# A nanobody against alpha-ribazole phosphatase

Target, alpha-ribazole phosphatase from Bacillota: MRSKICLIRHGITEGNKHRLYYGHADIPLAEEGIASLKGLVERGIYPDGSNADFYTTGLRRTEQTMEIIYGKREHEILPQLKEMNFGDYEMKSHGELKVLDHYQTWKADKLGTLSPPNGESLQAFYKRIVRGFDDFEKKHMLKVLSMRHKSEEALSIIVCHGGTISAILESIYPKIKDNFYRWIPDPGHGYILYMEDEDVLGVEKF

Starting nanobody, numbered sequentially along the chain: DVQLVESGGGLVQPGGSLRLSCAASESISRIRSLAWYRQGPGEQRELVAVIGSSGITGYADSVKGRFTISRDNAKNMVYLLMSNLRPEDTAVYYCNRYLYDPWGQGTQVTVSS

A model of the two together, with the target as the first chain:
Amino acid sequence: MRSKICLIRHGITEGNKHRLYYGHADIPLAEEGIASLKGLVERGIYPDGSNADFYTTGLRRTEQTMEIIYGKREHEILPQLKEMNFGDYEMKSHGELKVLDHYQTWKADKLGTLSPPNGESLQAFYKRIVRGFDDFEKKHMLKVLSMRHKSEEALSIIVCHGGTISAILESIYPKIKDNFYRWIPDPGHGYILYMEDEDVLGVEKF
Amino acid sequence: DVQLVESGGGLVQPGGSLRLSCAASESISRIRSLAWYRQGPGEQRELVAVIGSSGITGYADSVKGRFTISRDNAKNMVYLLMSNLRPEDTAVYYCNRYLYDPWGQGTQVTVSS
């Protein structure tokens, strides 16, 4: 049974513009983020959502992004797919944090075992995302089975975050690289996963 | 969480070979990525090799071409075949899910003449 999973990174926020760490902080899209998404919609880069299932993480930036792209729709919230929790680093820049010894130690941690104070480590984040995506895939597979006698393929559309998308794709296509976040798409962009049953046959960036 | 137990370490001469095994307590068929890590004397733990559910592999530059990771989902096993071993490969080797902390005791590999 062929199906698709579409992962979309939310649009630009003020946090992106000011190079702030933010994950669980519930900030909205910036005005130019809204305008940029509308431009991407006009270019027709997004899959047709007529018969798709829709998901967000519940954070405002993902809700706004989905509404701009697909309009107001019923959707499910996947809170396990929220961005990394940066704890006490939330809403702070590198420039503000660079004088802190624990920040420098955290930045140098190649295995991702250390966490921001009151946050989560990269390993904890990866574990949460993999579990959350596994739980989501169970729902996706139920939809696939319900459509087994239809000519249309099941499509799930998840509006989420750069780190989330990177963790999902790294779990599927692991490489020992210098940069764990190599899969992060531009805001408003993402990937389509081409599925055969539970197997990922390929990935396409858009 | 799946328990993963490493074995197959030992003393080997430079240029020799060893095969490490990692036995899982339950099915690994739904675990997308599994990895081997190592920690040498006085060193930080480093990622050595990784394997995805599709069989895609990745290796640290220091072991590329000498080490081969594999998985057998039917037997719930992960393997690391190490060839052309060097003294620098002396370490405790750990198996876990990719980007997880090692949970087991590991298995000691000592490369010495």

All structures and binding effects described here are computed, not measured.

## 1. Val50Trp

The Val50Trp mutant is predicted to bind less tightly than the reference, the best design so far and here the starting nanobody. In CDR2, Val50 rests against target Pro174 and Ile176. Tryptophan keeps Pro174, hydrogen-bonds to its backbone and reaches Lys175, but gives up Ile176. The compact valine seems to fit this nonpolar patch better.

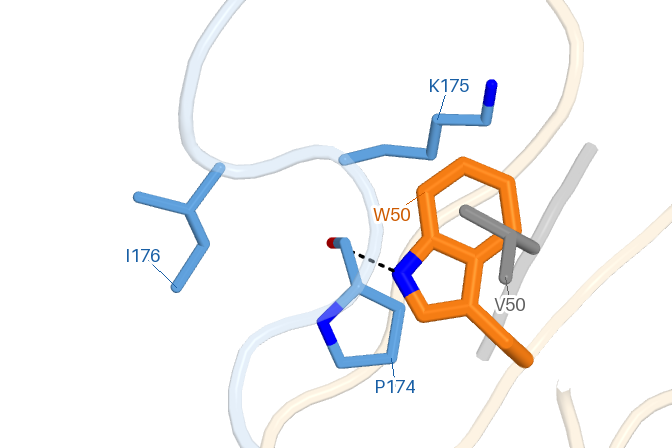
Val50Trp beside target Pro174, Lys175 and Ile176, with the old side chain gray, the new one orange and the target's residues blue. Each close-up shows one of several predicted models, with close polar atoms joined by dashes; the text goes by what most predictions agree on, which may be fewer bonds.

## 2. Tyr98Gln

The model suggests that Tyr98Gln leaves affinity far lower than before. Tyr98, in CDR3, lies against target Glu170 and Pro174 and hydrogen-bonds to Glu170 and the Lys175 backbone. The mutant cannot be placed reliably on the target. Glutamine can form hydrogen bonds too, so the missing aromatic surface may be what matters.

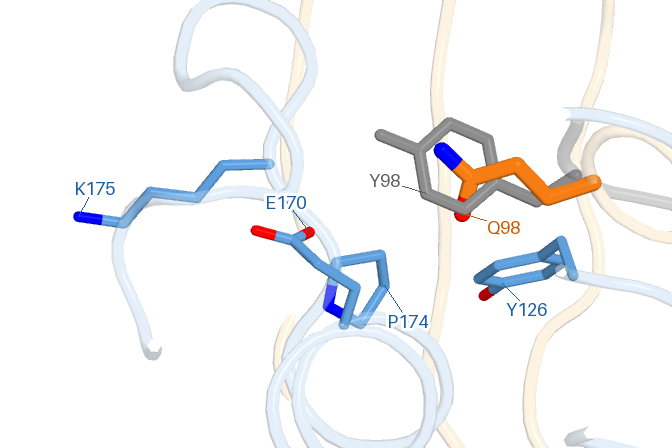
Tyr98Gln with target Tyr126, Glu170, Pro174 and Lys175.

## 3. Gly52Phe

Per the model, Gly52Phe probably lowers affinity sharply. Gly52, in CDR2, only grazes target Pro174, and with phenylalanine no dependable complex emerges. There may be no room for a ring, or the loop may need glycine's backbone freedom.

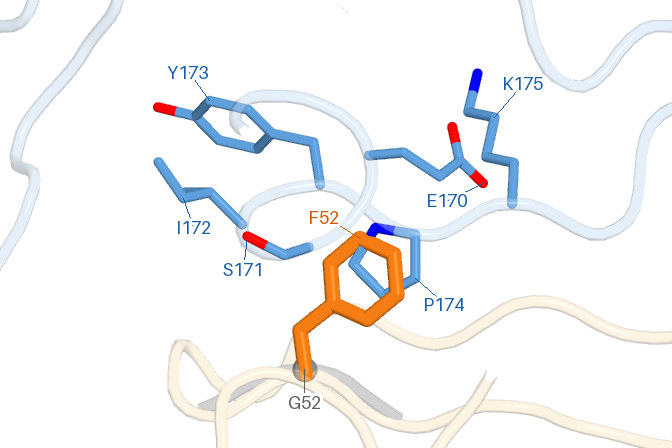
Gly52Phe laid onto the earlier design's pose, near target residues Glu170 to Lys175.

## 4. Tyr59Ile + Leu99Asn

There is reason to expect that Tyr59Ile + Leu99Asn makes binding much weaker. Tyr59 in CDR2 hardly meets target Ile176, whereas Leu99 in CDR3 sits against target Tyr126 and Phe180. The mutant's position is uncertain. A polar amide is a plausible misfit for those two rings, but the mutations' effects cannot be separated.

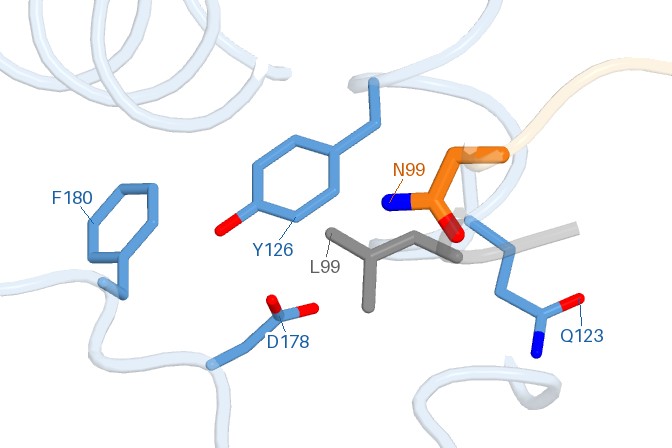
Leu99Asn with target Gln123, Tyr126, Asp178 and Phe180.

## 5. Ser54Asp + Leu99Ile

If Ser54Asp + Leu99Ile is introduced, the predicted verdict is severe impairment, and no trustworthy binding mode is found. Aspartate puts a charge in CDR2 where serine brushes the nonpolar target Ile172. Isoleucine branches nearer the backbone than leucine and may fit Tyr126 and Phe180 of the target less well. Either could be responsible.

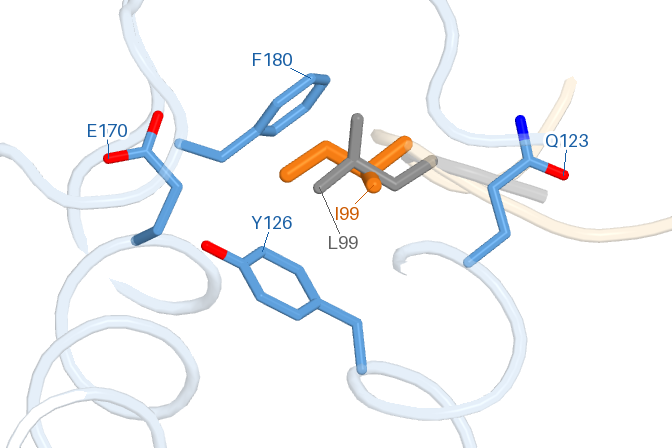
Leu99Ile with target Gln123, Tyr126, Glu170 and Phe180.

## 6. Tyr59Arg

Taken alone, the Tyr59Arg mutant is expected to bind less tightly than the reference. Both side chains only skim target Ile176. Elsewhere, binder Arg30 gains packing against target Glu198, and binder Leu99 against target Ser171. These contacts do not explain the decline.

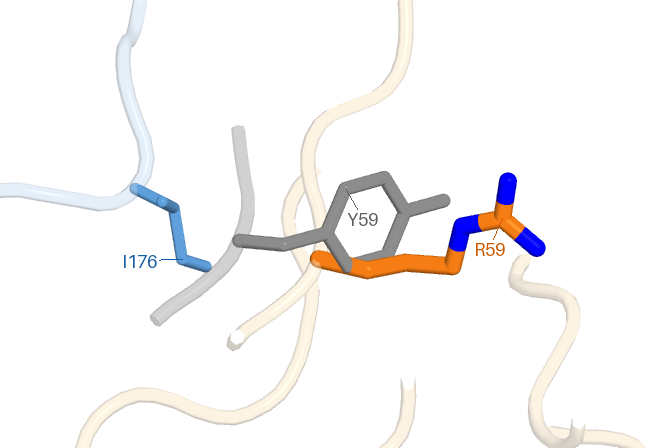
Tyr59Arg near target Ile176.

## 7. Tyr100Arg

The Tyr100Arg mutant is predicted to bind far less tightly than the reference. In CDR3, Tyr100 lies against target Lys127, whose long hydrocarbon stem suits an aromatic neighbor. Arginine removes the ring and brings positive charge toward the lysine, which may be why the model finds no convincing arrangement.

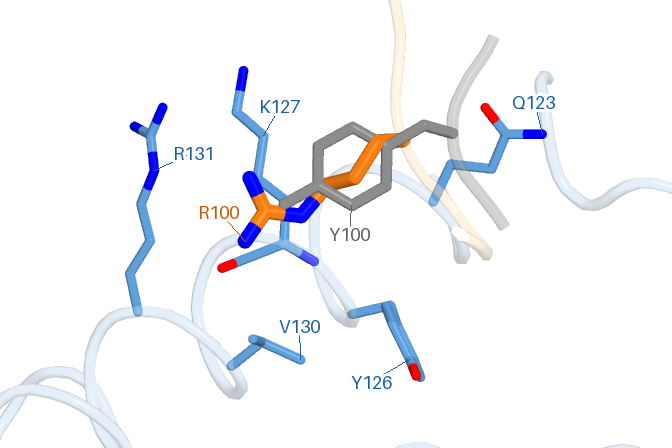
Tyr100Arg laid onto the earlier design's pose, with target Tyr126, Lys127, Val130 and Arg131.

## 8. Leu99Met

The model suggests that Leu99Met leaves affinity higher than before. Methionine retains leucine's contacts with target Tyr126 and Phe180 and adds Leu122 and Gln123. Its longer, unbranched chain apparently fills more of this largely hydrophobic site. The mutant becomes the reference.

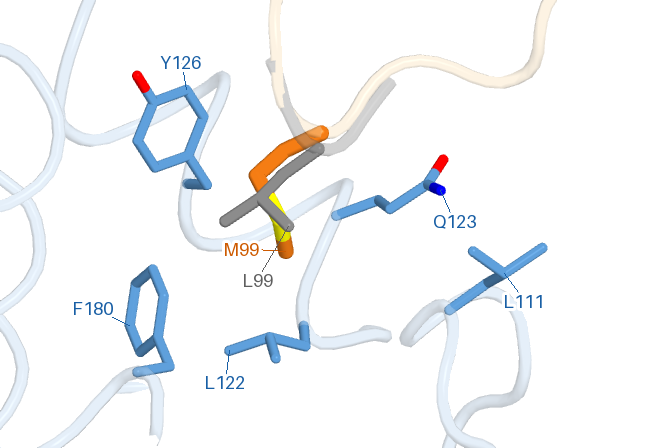
Leu99Met among target Leu122, Gln123, Tyr126 and Phe180.

## 9. Ser33Thr

Per the model, Ser33Thr probably does little to affinity. Both versions of this CDR1 residue hydrogen-bond to the backbone of target Ser171. Threonine also packs against target Pro174, but binder Tyr98 loses its contact with that proline, so gain and loss may cancel. The reference keeps serine.

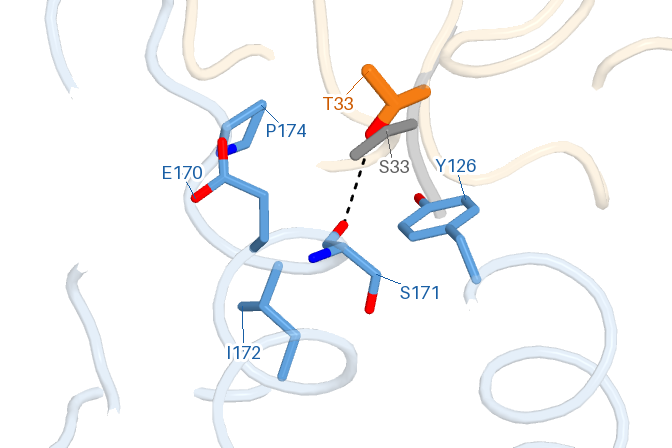
Ser33Thr with target Glu170, Ser171 and Pro174.

## 10. Thr57Met

There is reason to expect that Thr57Met makes binding neither much stronger nor much weaker. Thr57, in CDR2, has no consistent partner, and methionine only just reaches target Pro174. A hydrophobic chain offers little where it remains mostly clear of the target, and the mutation is not kept.

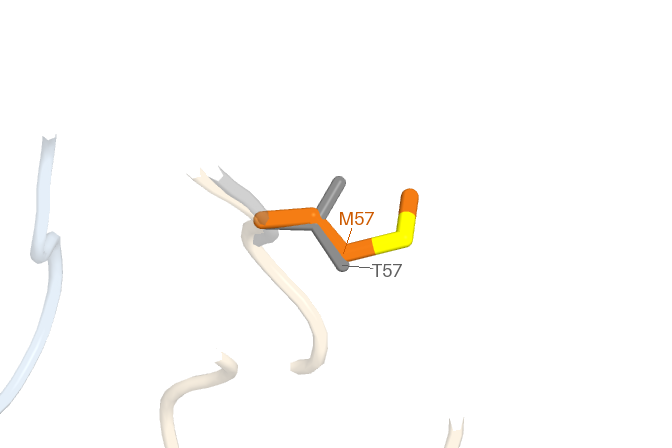
Thr57Met, with no target residue close enough to be drawn.

## 11. Asp101His

If Asp101His is introduced, the predicted verdict is essentially no change. In the reference, Asp101 of CDR3 makes only glancing contact with target Gln123. His101 hydrogen-bonds to that glutamine through its own backbone, which needs no particular side chain. Aspartate stays.

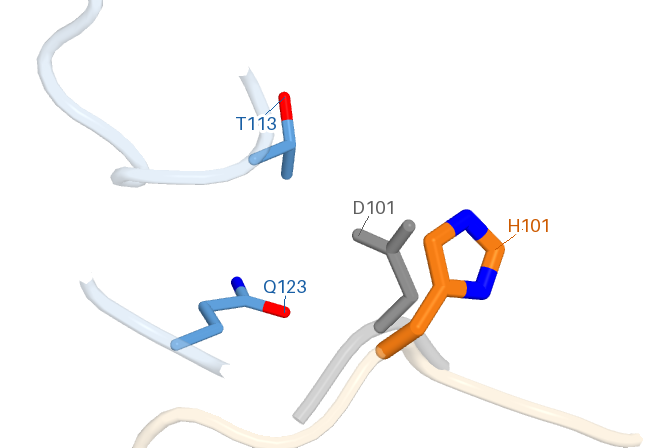
Asp101His near target Thr113 and Gln123.

## 12. Gly52Phe

Taken alone, Gly52Phe, now in the Met99 background, is expected to bind far less tightly than the reference. Glycine's light touch on target Pro174 again gives way to an uncertain complex. The improvement in CDR3 apparently cannot offset a bulky residue here.

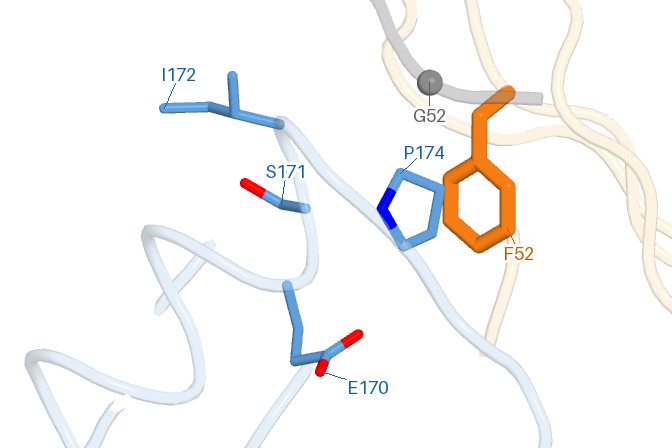
Gly52Phe with target Glu170, Ser171, Ile172 and Pro174.

## 13. Arg32Asn

The Arg32Asn mutant is predicted to bind much less tightly than the reference. From CDR1, Arg32 forms salt bridges with target Asp134 and Glu137 and packs against Phe133 and Ser171. The mutant has no reliable placement, probably because short, neutral asparagine supplies neither the reach nor the charge that this acidic pair favors.

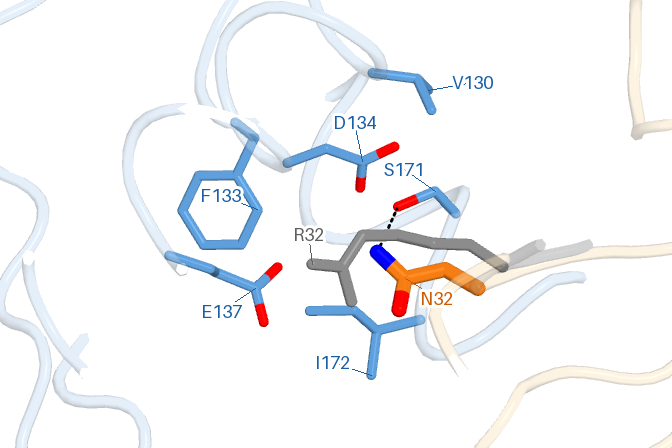
Arg32Asn with target Phe133, Asp134, Glu137 and Ser171.

## 14. Gly58Ser

The model suggests that Gly58Ser leaves affinity higher than before. Gly58, in CDR2, scarcely contacts target Ile176. Serine hydrogen-bonds to that residue's backbone and packs against target Lys175. A small polar group seems well matched to the exposed main chain of this loop, and the mutant becomes the reference.

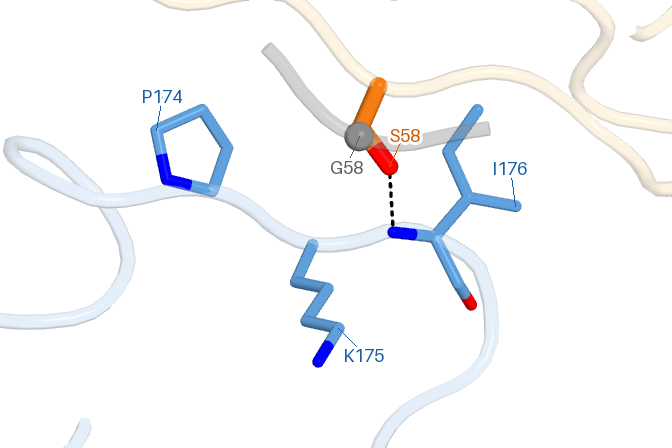
Gly58Ser beside target Pro174, Lys175 and Ile176.

## 15. Ser33Leu + Tyr59Phe

Per the model, Ser33Leu + Tyr59Phe probably boosts affinity. Leu33 exchanges serine's hydrogen bond to the target Ser171 backbone for packing against Ser171 and Pro174. Phe59, like tyrosine, remains at the fringe of target Ile176.

Elsewhere, binder Ile56 gains contact with target Pro174, binder Arg32 leaves target Ser171, and binder Tyr98 loses its hydrogen bond and packing with target Glu170. More nonpolar cover around the proline may outweigh these losses, though neither mutation can be credited alone. Both enter the reference.

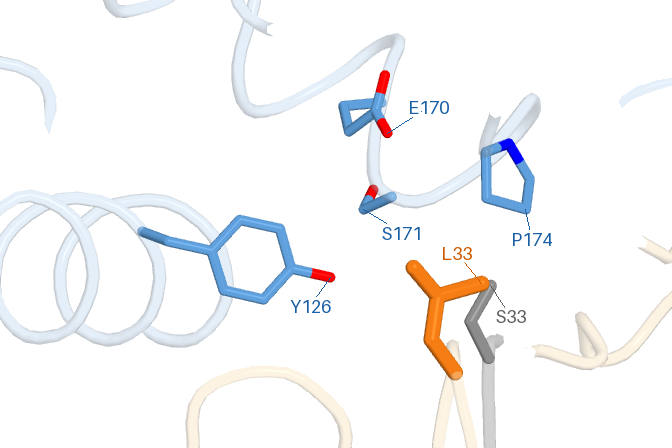
Ser33Leu with target Tyr126, Glu170, Ser171 and Pro174.

## 16. Phe59Tyr + Met99Leu

There is reason to expect that the double reversion Phe59Tyr + Met99Leu makes binding weaker. Position 59 still hardly engages target Ile176, while Leu99 holds target Tyr126 and Phe180 but loses Leu122 and Gln123. Binder Tyr98 recovers its contacts with target Glu170, and binder Ile56 releases target Pro174. The decline agrees with methionine's advantage in mutant 8, although position 59 may contribute. The reference stands.

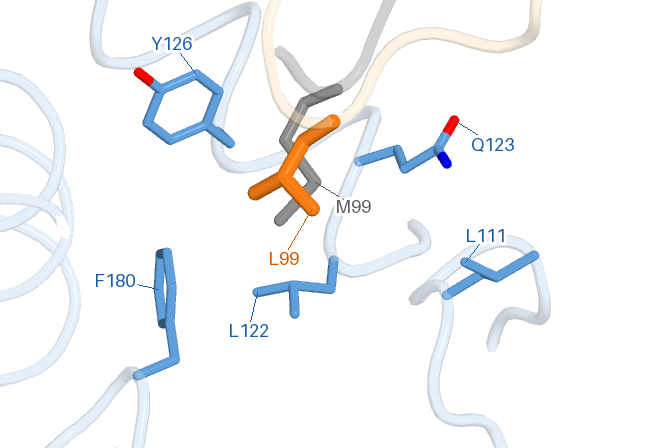
Met99Leu among target Leu122, Gln123, Tyr126 and Phe180.

## 17. Val50Leu + Ser58Leu

If Val50Leu + Ser58Leu is introduced, the predicted verdict is severe impairment. Leu50 keeps target Pro174 but loses Ile176, as tryptophan did. Leu58 packs against both, at the cost of serine's hydrogen bond and its contact with target Lys175.

Binder Ile56 also leaves target Tyr173 and Pro174, and binder Met99 leaves target Gln123. A salt bridge from binder Asp1 to target Arg131 and packing of binder Tyr98 against target Pro174 appear, but evidently do not compensate. Together, the two larger side chains may crowd CDR2 out of position.

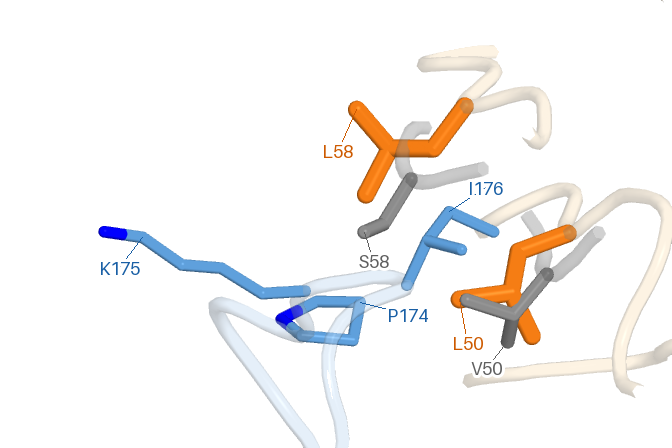
Val50Leu and Ser58Leu with target Pro174, Lys175 and Ile176.

## 18. Met99Gly

Taken alone, the Met99Gly mutant is expected to bind far less tightly than the reference. Glycine removes the side chain that spans target Leu122, Gln123, Tyr126 and Phe180, and the model no longer settles on a credible complex. Filling this site appears central to recognition.

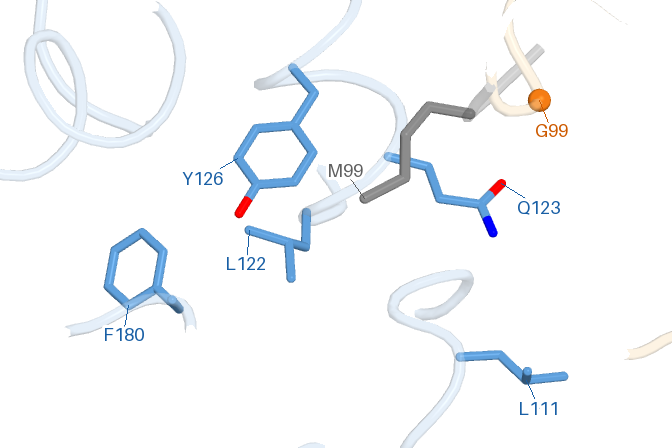
Met99Gly with target Leu122, Gln123, Tyr126 and Phe180.

## The final design and what the target favors

The best design is mutant 15, which carries Ser33Leu + Gly58Ser + Tyr59Phe + Leu99Met. Its interface is modelled with confidence, and it is predicted to bind far better than the starting nanobody.

Final sequence: DVQLVESGGGLVQPGGSLRLSCAASESISRIRLLAWYRQGPGEQRELVAVIGSSGITSFADSVKGRFTISRDNAKNMVYLLMSNLRPEDTAVYYCNRYMYDPWGQGTQVTVSS

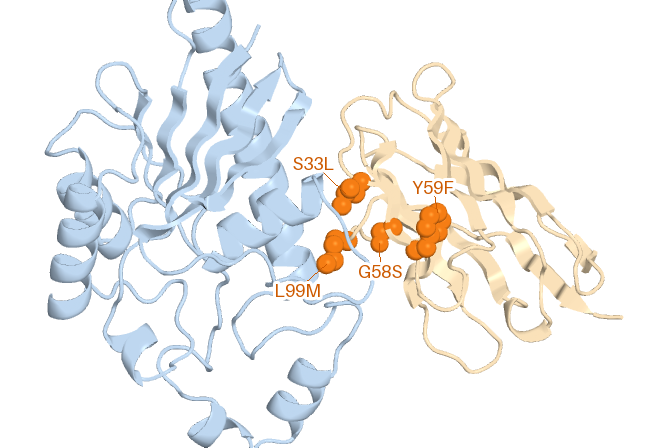
The final complex, with the target pale blue, the binder pale orange and the side chains that differ from the start as orange spheres.

On the target's helices, the predictions favor a long, flexible hydrophobic residue at binder position 99, where methionine reaches target Leu122, Gln123 and Tyr126 along with the loop residue Phe180. Aromatic neighbors are preferred on either side: binder Tyr98, now against target Tyr126, and binder Tyr100, against target Lys127. Position 32 calls for a long, positive side chain to pair with target Asp134 and Glu137.

Along the target loop from Tyr173 to Ile176, the predictions favor closely fitted nonpolar packing from binder Leu33, Val50, Ile56 and the framework residue Leu47, with a small hydrogen-bonding serine at 58. Leu33 and Phe59 are supported only as a pair, and the changes tried at 57 and 101 make little difference.

The predictions argue against bulk at 50 and 52, arginine at 59 or 100, and the loss of the ring at 98, the arginine at 32 or the side chain at 99.